User: The target is an SKP1-like protein from Poaceae.

Target sequence: MAAMAAEGEKKMITLKSSDGEEFEVEETVAMESQTIRHMIEDDCADNGIPLPNVNSKILSKVIEYCNKHVHATAAAKAANPSDGDANPAAANNSSTTAAPGEDLKNWDADFVKVDQATLFDLILAANYLNIKGLLDLTCQTVADMIKGKTPEEIRKTFNIKNDFTPEEEEEIRRENQWAFE

Starting binder: QEEDDEEKRRWAKIAQLIVENALKKSLETFDLEFLKNIFIFALFFGPDPSKKVRKLFKKLLRKRR

The predicted pose of the binder on its target:
């Protein structure tokens, strides 16, 4: 209960990146990660939580995402409190000239304007830390980048070696002809 | 040599996550071009797409007809 005496506000969690940087984050922000949530709930956070698979550059971006989404959710609840008697659709339609979800959507779109290496690292970090929203956002961003590209164009875009022989590729196309129609 | 194998495993994991995310969203979006693009992506870049994944994609594409 040391936090009771020293603080009058938010509890902070220390995260340690793979390259040794320490980040202090609000507990509520850190809990956007189900992996970190479990560590906090198991009392494994007292000396900081080491994240050996996430470097400081990527961890900084992850914290930025989680912080924005936690505070955006809190702001939405304040603007649109769920009163059991209120009809949210009817009562709030006149106040929806600027949709809060649209602002967050625009923020997310800007957030993923990063180089490919950073984007891939964010996918792996979101999976490692079990942050569903971040994983969904980053995976969809890559899916959008590959939309309309042939396998060879994708290999060129991401600098991927082709390990298939021409015969193997022809077999894949023949077995799955319905997808190439 | 070992770095090349690590890079292949890393990419395979990324591709797997993209495909799994697309499967979850397929019930929400009903975008046939997206489904075809992701299925073709899984065939060439996914780590050993399972029979279950292929069957699910075929079902989703037929449902749109």
């Amino acid at each position: 209960m040391a936090a009771m005496a020293a603080e009058g506000e938010k509890k902070m969690i220390t995260l340690k990146s793979s390259d040794g940087e320490e980040f202090e984050v609000e507990e509520t922000v850190a809990m956007e990660s189900q992996t970190i949530r479990h560590m906090i709930e198991d009392d494994c956070a007292d000396n900081g939580i080491p994240l050996p698979n996430v470097n400081s550059k990527i961890l900084s971006k992850v914290i930025e995402y989680c912080n924005k989404h936690v505070h955006a959710t809190a702001a939405a609840k304040a603007a649109n409190p769920s009163d059991g008697d209120a009809n949210p659709a009817a009562a709030n339609n006149s106040s929806t000239t600027a949709a809060p979800g649209e602002d967050l959507k625009n923020w997310d779109a800007d957030f993923v304007k990063v180089d490919q290496a950073t984007l891939f690292d964010l996918i792996l970090a979101a999976n490692y830390l079990n942050i569903k929203g971040l994983l969904d956002l980053t995976c969809q961003t890559v899916a959008d980048m590959i939309k309309g590209k042939t396998p060879e164009e994708i290999r060129k875009t991401f600098n991927i070696k082709n390990d298939f022989t021409p015969e193997e590729e022809e077999e894949i196309r023949r077995e799955n002809q319905w997808a190439f129609e | 040599q070992e770095e090349d194998d690590e890079e292949k495993r890393r990419w395979a994991k990324i591709a797997q996550l993209i495909v799994e995310n697309a499967l979850k969203k397929s019930l929400e979006t009903f975008d046939l071009e997206f489904l075809k693009n992701i299925f073709i992506f899984a065939l060439f870049f996914g780590p050993d797409p399972s029979k279950k994944v292929r069957k699910l994609f075929k079902k989703l594409l037929r449902k749109r007809r």

Reply: The structures and every shift in binding described here are computed predictions, with no measurement to confirm them.

User: What happens when the binder takes K25E, F39R, L43K and K58R?

Reply: The modelled interaction gets weaker. R39 gains a hydrogen bond to the target's N176, but K43 loses leucine's contact with I172, E25 leaves D136, and R58 slips off W178. Trading hydrophobic side chains for charges may cost more than the new bond returns.

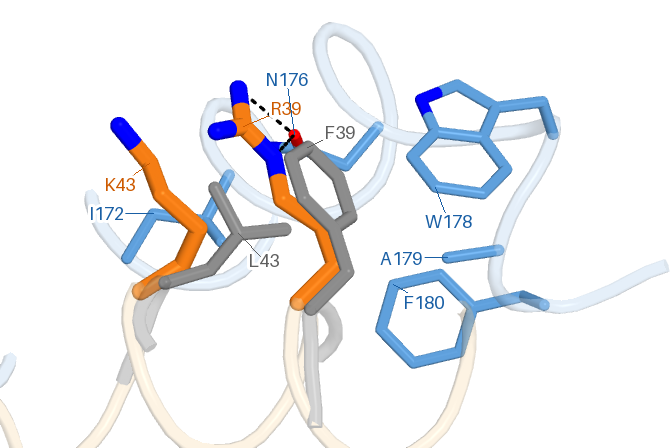
F39R and L43K beside the target's I172, N176 and W178, with old side chains gray, new ones orange and target residues blue. Each close-up shows one of several predicted models, with close polar atoms joined by dashes; some don't hold up in repeat predictions, and the text doesn't count them.

User: And I38A with L43E, on the starting binder?

Reply: The modelled interaction becomes much weaker, with no reliable bound structure. I38 only grazes the target's A143 and I146, while L43 rests on I172 and N176. Glutamate probably suits that spot poorly, though alanine could also loosen the binder's own core.

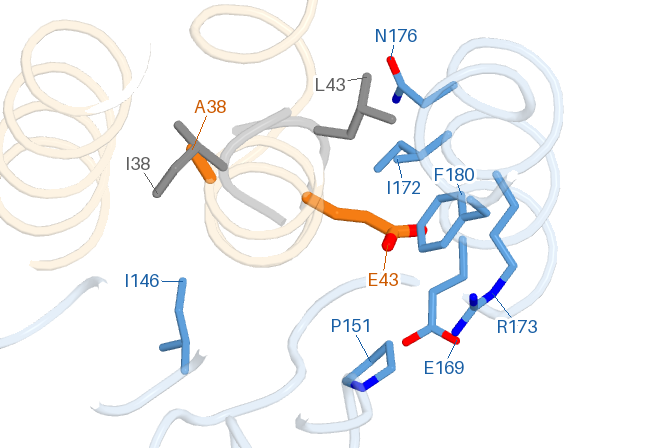
L43E and I38A near the target's I146, I172 and N176.

User: What about I18N and K58R?

Reply: These make the modelled interaction far weaker, and its geometry is uncertain. The starting binder sets I18 against the target's V142 and K58 against W178. I suspect the polar asparagine facing valine, but the edits are not separated.

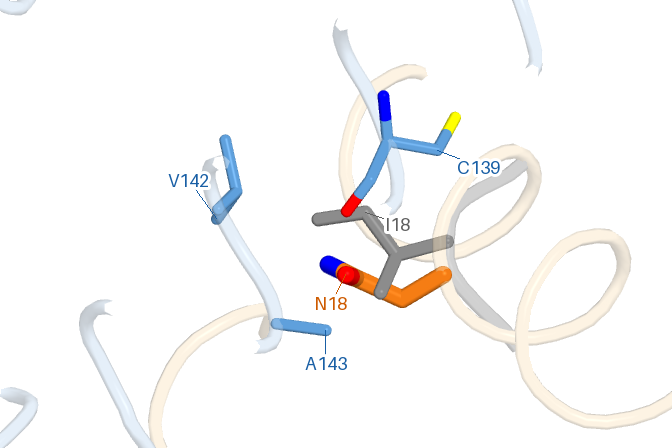
I18N laid onto the earlier design's pose, by the target's C139, V142 and A143.

User: How do N21Y and N37S fare?

Reply: The modelled interaction gets stronger, making this the best design so far. N21 hydrogen bonds to the target's D136 and touches C139; Y21 lies across D136, C139 and Q140 and bonds to Q140 instead. S37 turns a glancing approach into contact with the target's K147 and a hydrogen bond to the G148 backbone. The binder's D31 also gains a salt bridge with K147. Either edit could be responsible, and both carry forward.

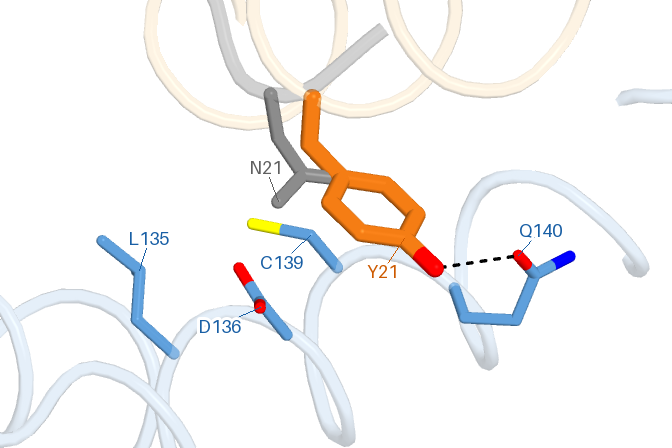
N21Y among the target's L135, D136, C139 and Q140.

User: Building on that, what do I14M and F45D do?

Reply: They leave the modelled interaction much weaker. M14 keeps the contacts with the target's F120 and L124 and adds I123. D45 forms a salt bridge with R155 but gives up phenylalanine's contacts with P151 and I154. The ion pair probably cannot replace that nonpolar coverage.

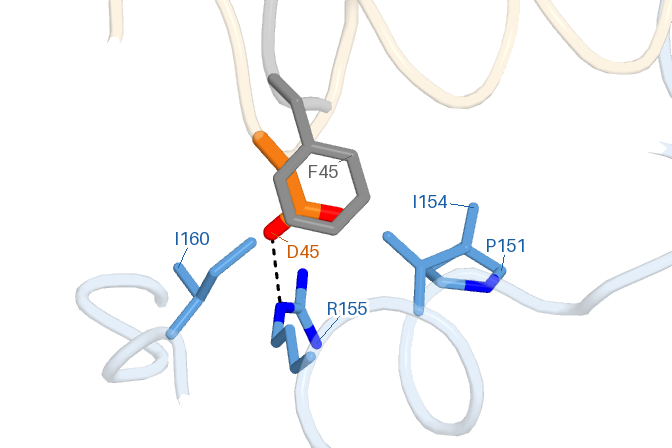
F45D with the target's P151, I154, R155 and I160.

User: Suppose the edits are R10K, W11Y, L17Y and S37D?

Reply: The modelled interaction is weaker than for the best design so far. K10 preserves the salt bridge to the target's D121, and Y17 adds a hydrogen bond to N127. However, the smaller ring of Y11 keeps F120 but loses I160, and D37 keeps the G148 bond but loses K147. Those losses may outweigh the gain.

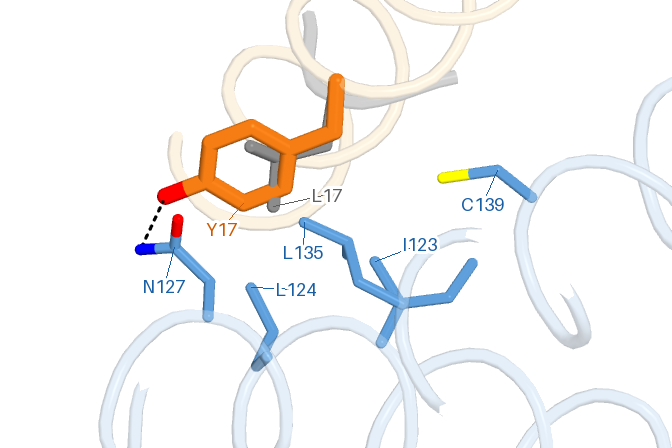
L17Y next to the target's I123, L124 and N127.

User: What comes of D4Q, R10K, L17I and K36R?

Reply: The modelled interaction grows much stronger, so all four edits enter the best design so far. Q4 barely reaches the target's K161, K10 and I17 keep their predecessors' partners, and R36 shifts a backbone hydrogen bond from E181 to A179. The binder's F44 picks up the target's R173, and an unfavorable approach between binder K24 and target K132 disappears. These modest changes do not clearly explain so large a gain.

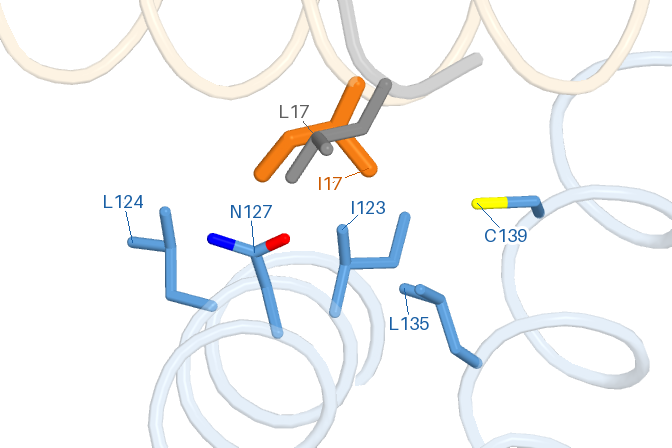
L17I alongside the target's I123, N127 and L135.

User: How does that design take Y21W and E33V?

Reply: Its modelled interaction gets weaker. W21 extends to the target's A143 and hydrogen bonds to D136 in place of Q140, while V33 makes a new contact with K147. The binder's R54 loses its bond to the target's N176. Touching more surface need not mean fitting better.

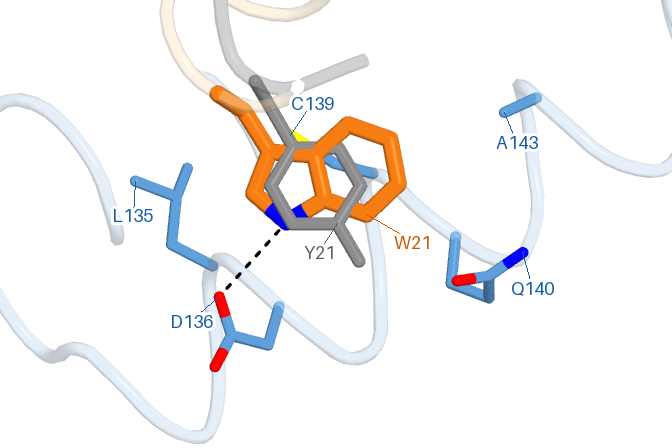
Y21W against the target's D136, C139, Q140 and A143.

User: What about W11M, Y21Q, F45V and D48R?

Reply: A much weaker modelled interaction results. M11 keeps the target's F120 but loses F158 and I160. Q21 bonds to D136 but leaves Q140, V45 trades P151, I154 and R155 for I160, and R48 only brushes I172. Removing three aromatic side chains probably leaves the surface underfilled.

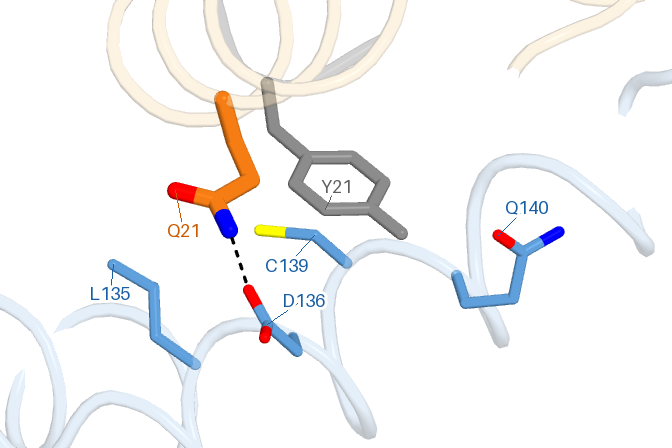
Y21Q near the target's L135, D136, C139 and Q140.

User: And Y21Q paired with K8F?

Reply: The modelled interaction again gets far weaker. F8 cannot keep lysine's salt bridge to the target's D163. Q21 touches L135 and C139 but loses tyrosine's hold on D136 and Q140. Either loss could matter.

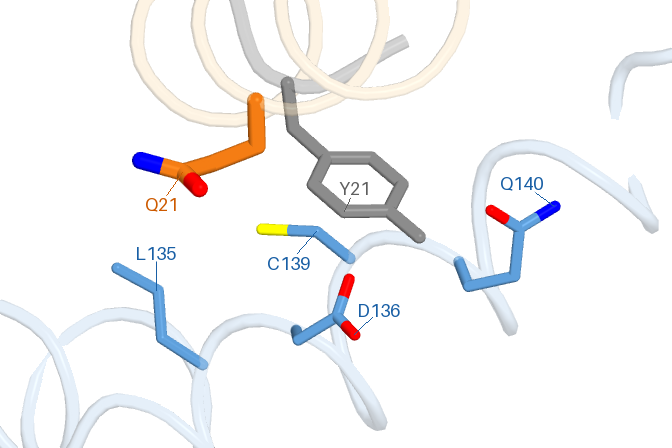
Y21Q facing the target's L135, C139 and Q140.

User: What do K8P, K10G, F41Q and F45Y do?

Reply: They make the modelled interaction much weaker, with no dependable placement of the binder. The lysines' salt bridges to the target's D163 and D121 become impossible, and proline and glycine tend to destabilize helices. Polar groups also enter where the phenylalanines meet I146, P151 and I154. No single cause stands out.

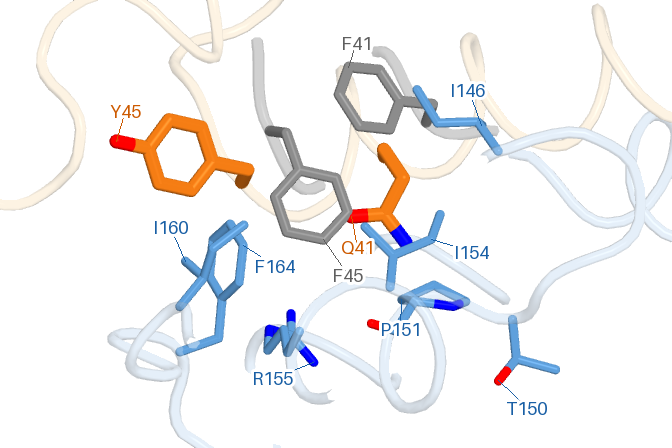
F45Y and F41Q laid onto the earlier design's pose, near the target's I146, P151, I154 and R155.

User: How about F44D and L61W?

Reply: With these, the modelled interaction is far weaker. F44 nestles among the target's P151, F164, E169, I172, R173 and F180, whereas D44 makes only a salt bridge with R155. W61 touches W178 just as leucine does, so emptying the pocket is the likelier cause.

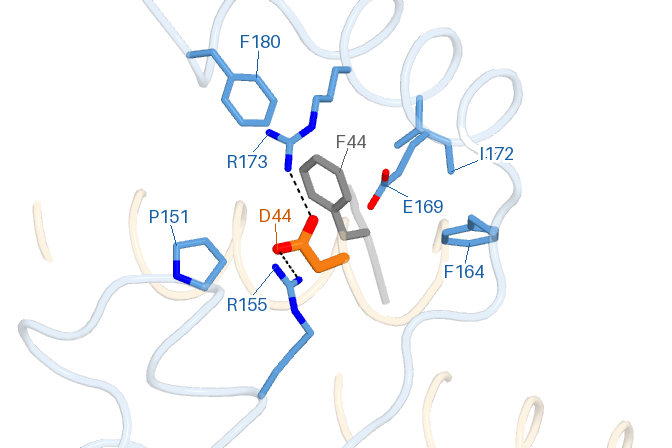
F44D amid the target's P151, R155, F164, I172 and F180.

User: What if K13R accompanies Y21W?

Reply: The modelled interaction gets weaker. R13 rests on the target's L124 as lysine does, and W21 again reaches A143 and swaps the Q140 hydrogen bond for one to D136. Both tryptophan candidates fall short, suggesting that tyrosine fits better, though neither tests that edit alone.

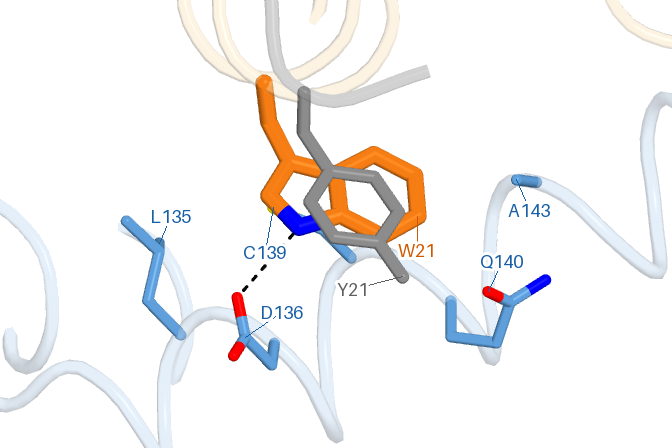
Y21W beside the target's D136, Q140 and A143.

User: What follows from K8Q, I40R, L43V and K58I?

Reply: A far weaker modelled interaction. Q8 exchanges the salt bridge to the target's D163 for contact with K161. R40 keeps F180 and bonds to the A179 backbone, which the binder's R36 releases. V43 and I58 keep the same partners as before. The lost ion pair, a charge beside F180 or valine's shorter reach could each contribute.

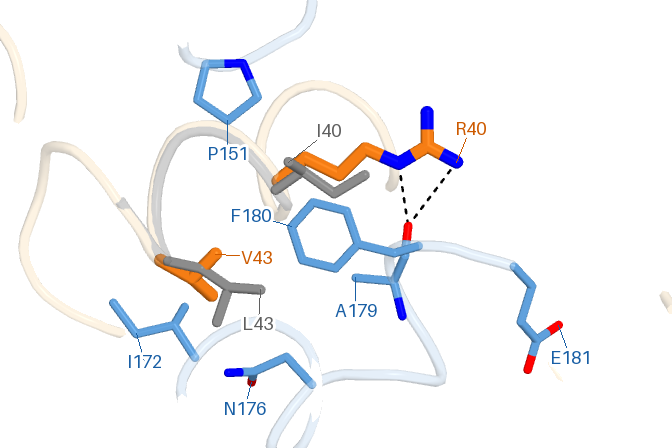
L43V and I40R by the target's I172, N176, A179 and F180.

User: And K10V, I17Q, Y21N and R36Y?

Reply: The modelled interaction turns much weaker, and no trustworthy arrangement emerges. The replaced side chains supply the salt bridge to the target's D121, nonpolar contact with I123, and hydrogen bonds to Q140 and the A179 backbone. Disturbing them together is plausibly too much.

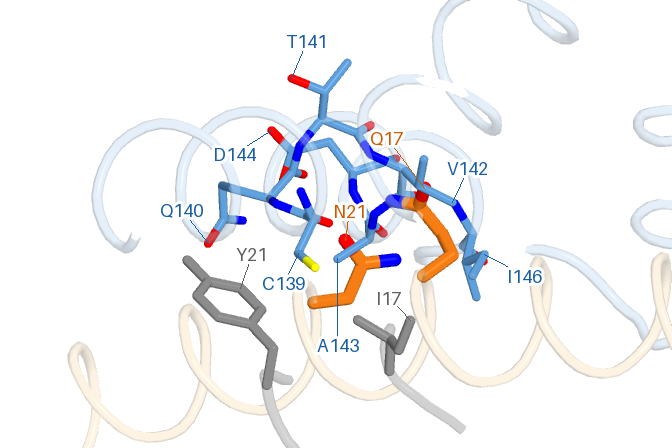
I17Q and Y21N laid onto the earlier design's pose, with the target's C139, Q140, V142 and A143.

User: How do W11M and I17Y compare with the best design so far?

Reply: The modelled interaction comes out weaker. Here M11 retains tryptophan's partners, the target's F120, F158 and I160, while Y17 keeps I123, adds L124 and hydrogen bonds to N127. The contacts do not explain the decline.

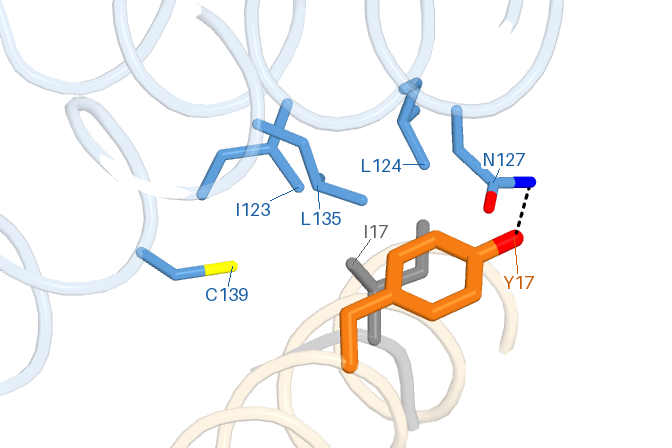
I17Y with the target's I123, L124 and N127.

User: What about R54H and K58M?

Reply: They give a much weaker modelled interaction. H54 leans on the target's W178 but loses arginine's hydrogen bond to N176. M58 no longer holds W178, and the binder's L61 comes away from it too. The third helix seems to lose much of its grip.

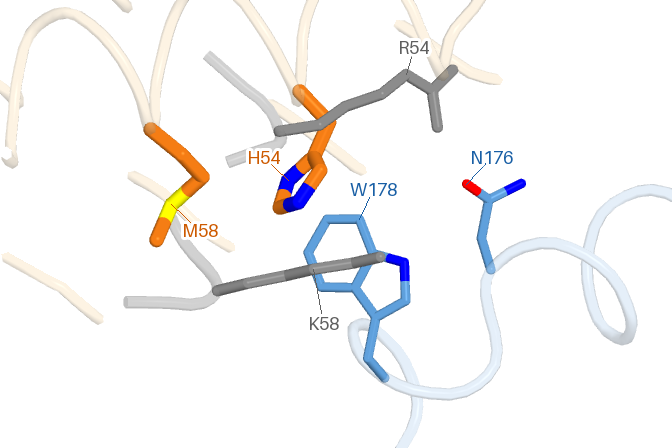
R54H and K58M near the target's N176 and W178.

User: And Y21V with F45Y?

Reply: The modelled interaction gets far weaker. V21 touches the target's L135 and C139 but loses D136 and Q140. Y45 hydrogen bonds to R155 and the P151 backbone, yet no longer lies against I154. The new bonds apparently do not make up for the lost packing.

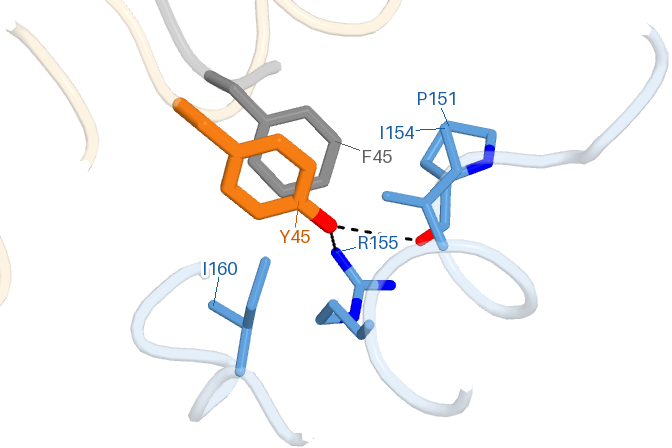
F45Y among the target's P151, I154, R155 and I160.

User: Which design is best overall, and what does this target want?

Reply: The best carries D4Q, R10K, L17I, N21Y, K36R and N37S. Its modelled interaction is much stronger than the starting binder's, and its interface is predicted with confidence.

Final sequence: QEEQDEEKRKWAKIAQIIVEYALKKSLETFDLEFLRSIFIFALFFGPDPSKKVRKLFKKLLRKRR

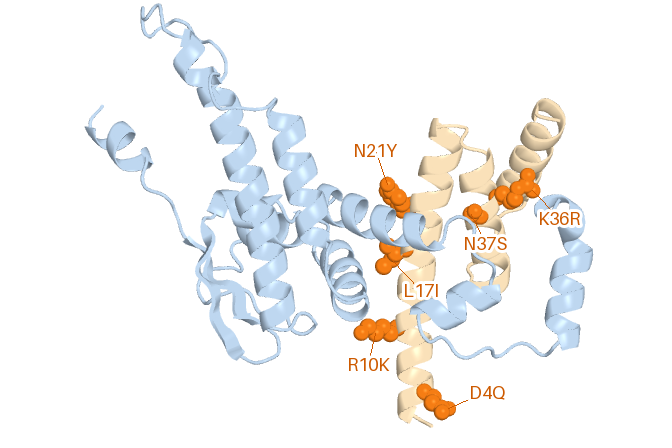
The whole final complex, with the target pale blue, the binder pale orange and side chains that differ from the start as orange spheres.

The predictions favor an extensive hydrophobic interface with polar anchors, though every candidate combines edits, so individual preferences are inferences. On the binder's first helix, they favor W11 over the target's F120, F158 and I160, and aliphatic residues at 14, 17 and 18 against I123, L124 and V142. Binder position 21 appears to suit tyrosine, which covers the target's C139 and bonds to Q140. Positive charges at binder positions 8 and 10 pair with the target's D163 and D121.

On the second helix, they favor phenylalanines at 41, 44 and 45 against the target's I146, P151, I154 and F164, with binder F39, I40 and L43 covering the target's I172, W178 and F180. The binder's R36 and S37 bond to the target's backbone. On the third helix, R54 bonds to the target's N176, while binder F57, K58 and L61 rest on its W178.

The predictions argue against putting charges in the hydrophobic positions, shrinking the aromatic side chains, dropping the first helix's salt bridges, or giving up close packing for an extra hydrogen bond.